User: What is the target, and where does the binder sit?

Model: The target is a transposase family protein from Bacillaceae, possibly just one domain of it. The binder, a nanobody, is modelled against several strands and a neighbouring loop, a surface mixing hydrophobic and charged side chains. All structures and binding outcomes here are computed, not measured.

User: Here is the target sequence: MRETLKQLDSRLNVVYIIHHSQLLELVVFLESKSSKCPECNDYTSKRHSAYMRKIFDLPFQNKAVILHVKSYKWFCENDTCKRKIFTERLPWIDCHRRTKRLEEALRTIVFSTSAVQAEHVCRSLKMPVSHDTLLRLVYRTSLLRRESPFHRYR

And the starting nanobody: QVQLVESGGGSVQAGGSLRLSCAASGSVSRLVKFGWFRQAPGKEREGVAALYRIIGDTYYANSVKGRFTVSLDNAKNTVYLQMNSLKPEDTALYYCAASPYLITESFSPGDYDYWGQGTQVTVSA

Numbering is sequential along each chain, not by antibody convention. The first trial makes Y101D and E105D in the binder's CDR3 loop. Y101 rests against target H20 and L23, and E105 forms a salt bridge with target K54. Is this variant predicted to be the better binder?

Model: No, it is predicted to be far worse, with no reliable placement on the target. Aspartate probably cannot replace the ring's packing, and may be too short to reach target K54. The starting sequence remains the working design.

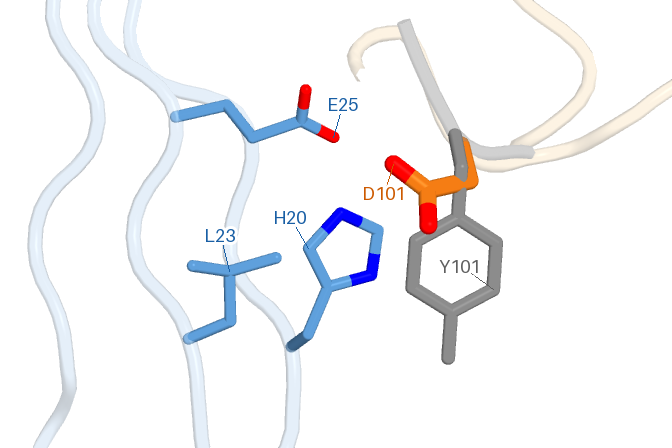
Y101D is overlaid on the earlier pose near target H20, L23 and E25, with the old side chain gray, the new one orange and target residues blue. Throughout, dashed lines are the polar contacts of just the one model drawn; the text goes by what most predictions agree on, which may be fewer bonds.

User: Next come Y59S in CDR2 and L102I in CDR3. Y59 grazes target M52, while L102 packs against target I18 and H68 and makes a backbone hydrogen bond to E25. Is this a poorer binder than the working design?

Model: Yes, a far poorer one in the prediction, and its position is uncertain. Isoleucine branches nearer the backbone and may fit badly, although losing the tyrosine could also matter.

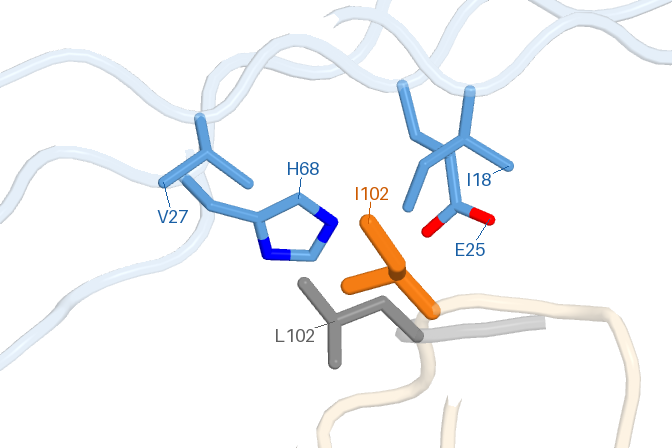
L102I is overlaid on the earlier pose beside target I18, E25, V27 and H68.

User: I54 in CDR2 touches target Y16. I103 in CDR3 lies against target E25, F56 and I66, with backbone hydrogen bonds to E25 and K54. How would I54V with I103Y change engagement?

Model: They strengthen predicted engagement, and both enter the working design. V54 still touches target Y16. Y103 keeps the hydrogen bonds and the packing with target E25 and I66, while trading F56 for L23. The broad ring may cover this patch better, but neither change can be credited alone.

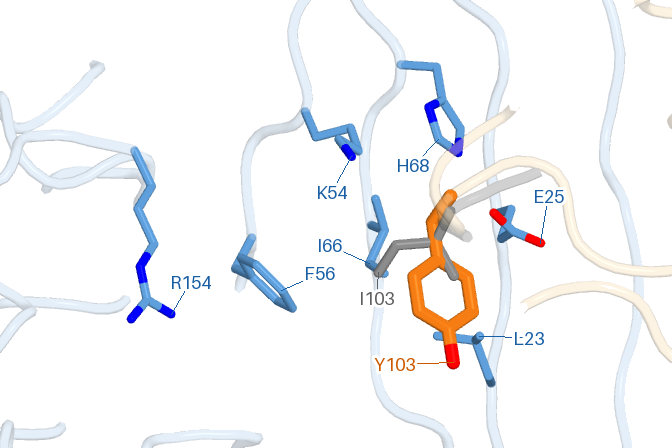
I103Y is shown with target L23, E25, K54, F56, I66, H68 and R154.

User: D57L changes a CDR2 residue that forms a salt bridge with target K70, and Y103E replaces the ring against target L23, E25 and I66. Is this pair predicted to bind better?

Model: No, far worse, and no dependable pose emerges. Leucine cannot form the salt bridge, and glutamate would probably be repelled by target E25.

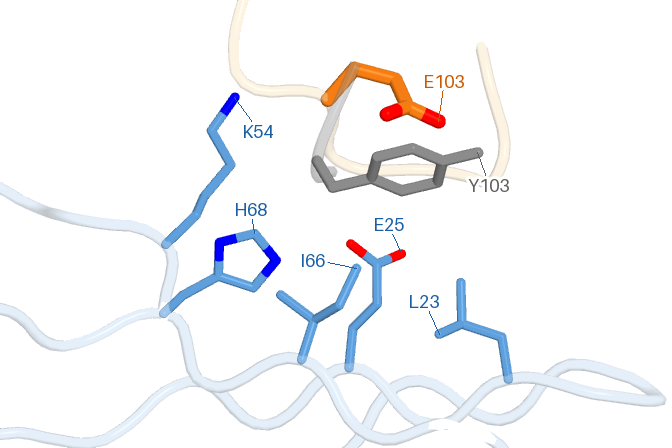
Y103E is overlaid on the earlier pose among target L23, E25, K54, I66 and H68.

User: In CDR2, I55 contacts target M52, and D57 pairs with target K70. Do I55W and D57Y make a poorer binder?

Model: Yes, predicted binding is far poorer, with no clear docking position. Two large rings may crowd the interface while also removing a charge pair.

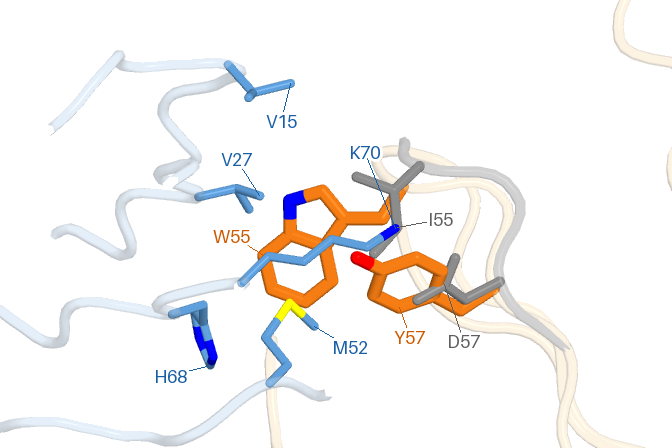
I55W and D57Y are overlaid on the earlier pose near target V15, V27, M52, H68 and K70.

User: D57 bridges to target K70, whereas E105 has no stable partner in the working design. How would D57E with E105L affect engagement?

Model: They greatly weaken modelled engagement, leaving the pose unresolved. Glutamate keeps the charge at 57, so its extra length may be the trouble, or leucine may suit position 105 poorly.

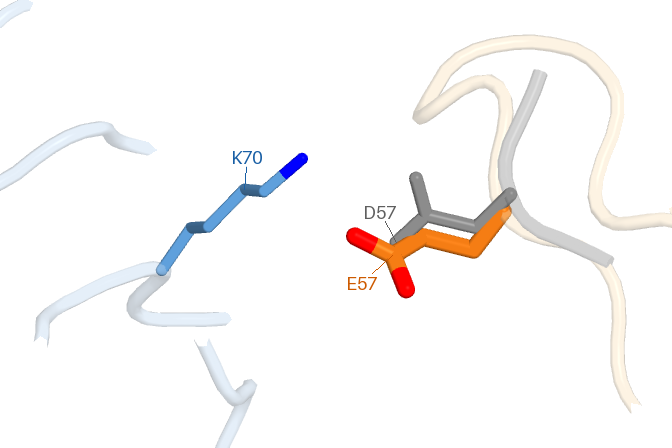
D57E is overlaid on the earlier pose beside target K70.

User: D57Y and Y101D now come together, replacing the partner of target K70 and the ring against target H20 and L23. Is the prediction better?

Model: No, it is far worse, without a trustworthy pose. Each change appeared in an earlier losing pair, and together they plausibly loosen both CDR2 and CDR3.

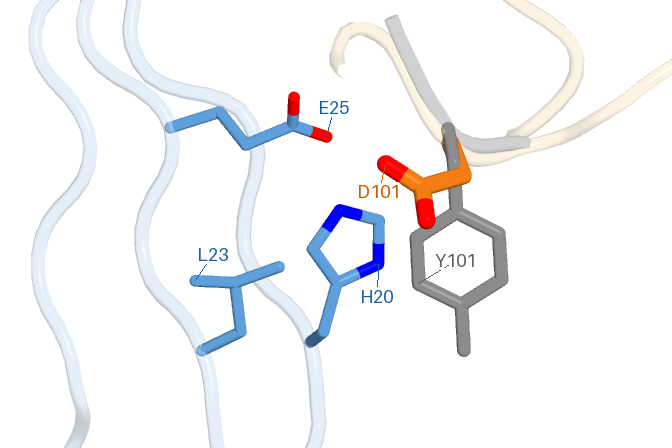
Y101D is overlaid on the earlier pose near target H20, L23 and E25.

User: Y103 covers target L23, E25 and I66, and E105 makes no lasting contact. Is the variant with Y103L and E105D a poorer binder?

Model: Yes, it is expected to be much poorer, and its placement is doubtful. Leucine may cover too little of the patch, while aspartate could alter the loop's shape.

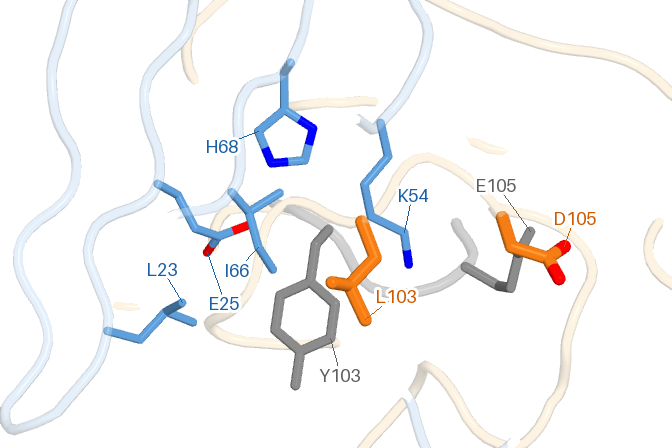
Y103L and E105D are shown with target L23, E25, K54, I66 and H68.

User: Y52 in CDR2 leans on target M52, and S106 in CDR3 has no consistent target contact. What would Y52F with S106Y do to engagement?

Model: They strengthen computed engagement, and both join the working design. F52 touches target V27 as well as M52, and binder I55 shifts from target M52 to K70. Dropping the hydroxyl may let the ring settle onto this hydrophobic patch. Y106 has no stable contact either, but could help indirectly.

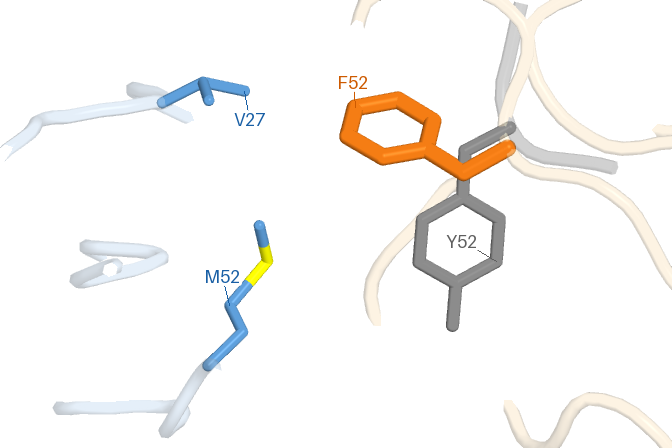
Y52F is shown with target V27 and M52.

User: D57N alters the partner of target K70, and L102Y the residue against target I18 and H68. Is this variant predicted to be better?

Model: No, far worse, with no convincing pose. Asparagine has aspartate's size without its charge, and tyrosine may be too bulky for the leucine's place.

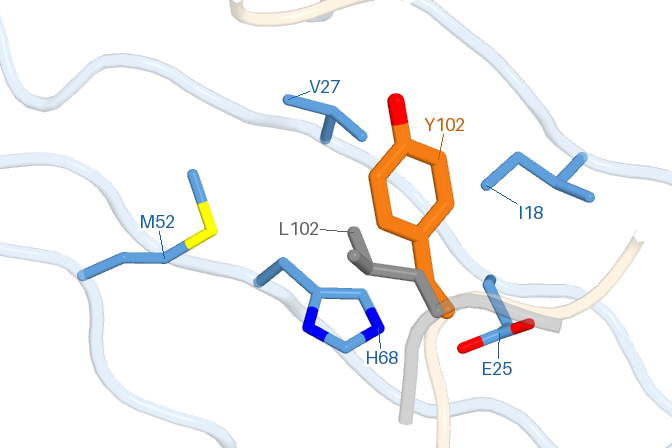
L102Y is overlaid on the earlier pose among target I18, E25, V27, M52 and H68.

User: I55 now lies against target F29 and K70, and Y103 against target L23, E25 and I66. Do I55E and Y103F give a poorer binder?

Model: Yes, a far poorer one by prediction. Yet E55 forms a salt bridge with target K70, binder E105 regains one with target K54, and F103 keeps the tyrosine's contacts. Lost hydrophobic packing at 55 may outweigh the new charge pairs, or the hydroxyl at 103 may matter in a way the contacts do not show.

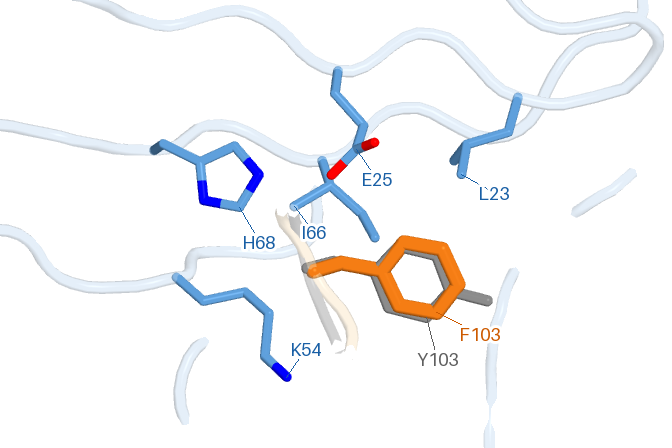
Y103F is shown with target L23, E25, K54, I66 and H68.

User: Y101 now rests on target H20, and L102 on target I18 and H68. How would Y101E with L102D change engagement?

Model: They sharply weaken predicted engagement, and the binder cannot be placed reliably. The likely cost is lost packing, plus two negative charges near target E25.

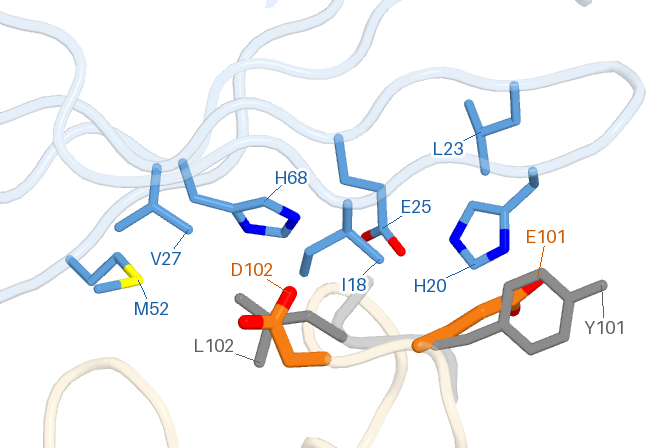
Y101E and L102D are overlaid on the earlier pose near target I18, H20, L23, E25, V27, M52 and H68.

User: V54 touches target Y16, and D57 pairs with target K70. Are V54T and D57S predicted to improve binding?

Model: No, the prediction is far worse and the pose uncertain. Threonine brings a hydroxyl to a hydrophobic contact, and serine gives up the salt bridge. Either could be responsible.

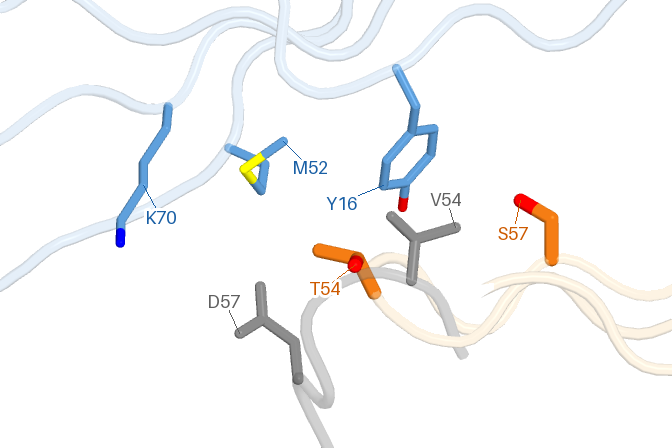
V54T and D57S are shown with target Y16, M52 and K70.

User: Y103I restores the original residue where the ring meets target L23, E25 and I66, and Y106R changes one with no regular partner. Is this a poorer binder?

Model: Yes, modelled binding is far poorer. I103 keeps both backbone hydrogen bonds and touches target E25, K54 and I66, while binder Y101 picks up target L23. R106 finds no stable partner. This fits a preference for tyrosine at 103, though arginine may share the blame.

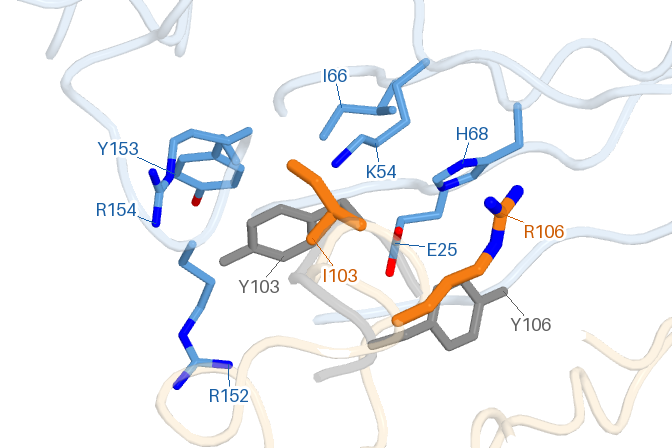
Y103I and Y106R are shown with target E25, K54, I66, H68, R152, Y153 and R154.

User: V54 sits against target Y16, and Y106 has no steady hold on the target. How would V54I with Y106A affect engagement?

Model: They greatly weaken expected engagement, with no well-defined pose. The contacts do not explain this, since the starting design docks with I54 and a small residue at 106.

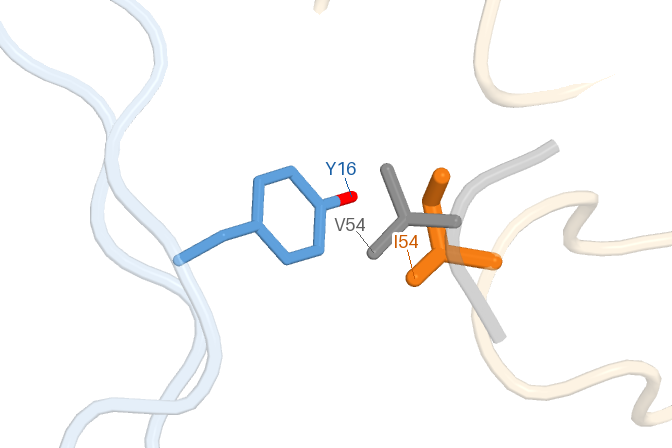
V54I is shown with target Y16.

User: P100 in CDR3 only brushes target I18, H20 and E25, and Y101 rests on target H20. Is the variant with P100L and Y101N predicted to be better?

Model: No, far worse, and its placement is unreliable. Proline restricts the backbone and may hold CDR3 in shape, while asparagine probably cannot match the ring's packing.

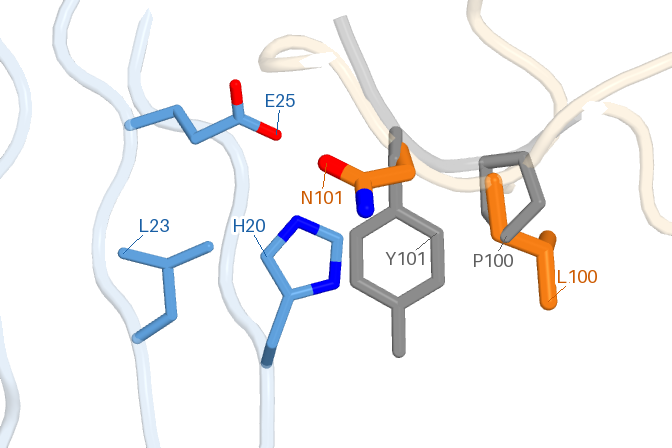
P100L and Y101N are overlaid on the earlier pose near target H20, L23 and E25.

User: Which design is best overall?

Model: The one carrying Y52F, I54V, I103Y and S106Y. It is predicted to bind far better than the start, with moderate confidence in its interface.

Its sequence is: QVQLVESGGGSVQAGGSLRLSCAASGSVSRLVKFGWFRQAPGKEREGVAALFRVIGDTYYANSVKGRFTVSLDNAKNTVYLQMNSLKPEDTALYYCAASPYLYTEYFSPGDYDYWGQGTQVTVSA

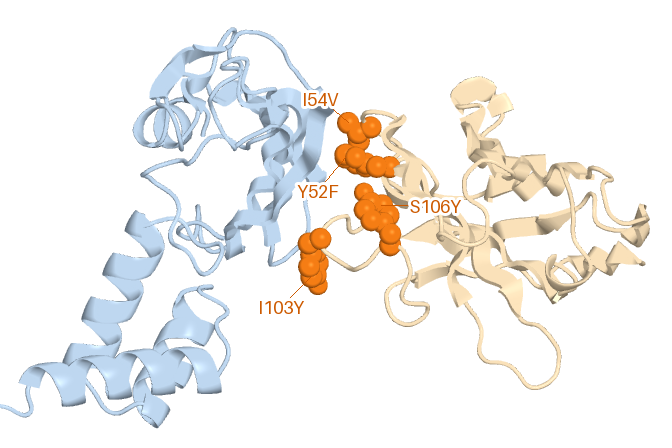
The whole final complex is shown with the target pale blue, the binder pale orange and side chains that differ from the start as orange spheres.

User: What does this target want from a binder?

Model: The predictions favor hydrophobic packing across the strands, secured by a few polar links. In CDR3, that means tyrosine at 101 against target H20, leucine at 102 against target I18 and H68, and tyrosine at 103 over target L23, E25 and I66. Backbone hydrogen bonds tie this stretch to target E25 and K54.

In CDR2, they favor phenylalanine at 52 on target V27 and M52, valine at 54 on target Y16, isoleucine at 55 on target F29 and K70, and aspartate at 57 paired with that lysine. V32 in CDR1 adds packing on target I18, but is never varied.

They argue against acidic side chains at binder positions 55 and 101 to 103, and against replacing D57, even with glutamate. P100 and Y106 seem worth keeping despite little direct contact. Because every trial pairs two changes, each single-position preference remains an inference.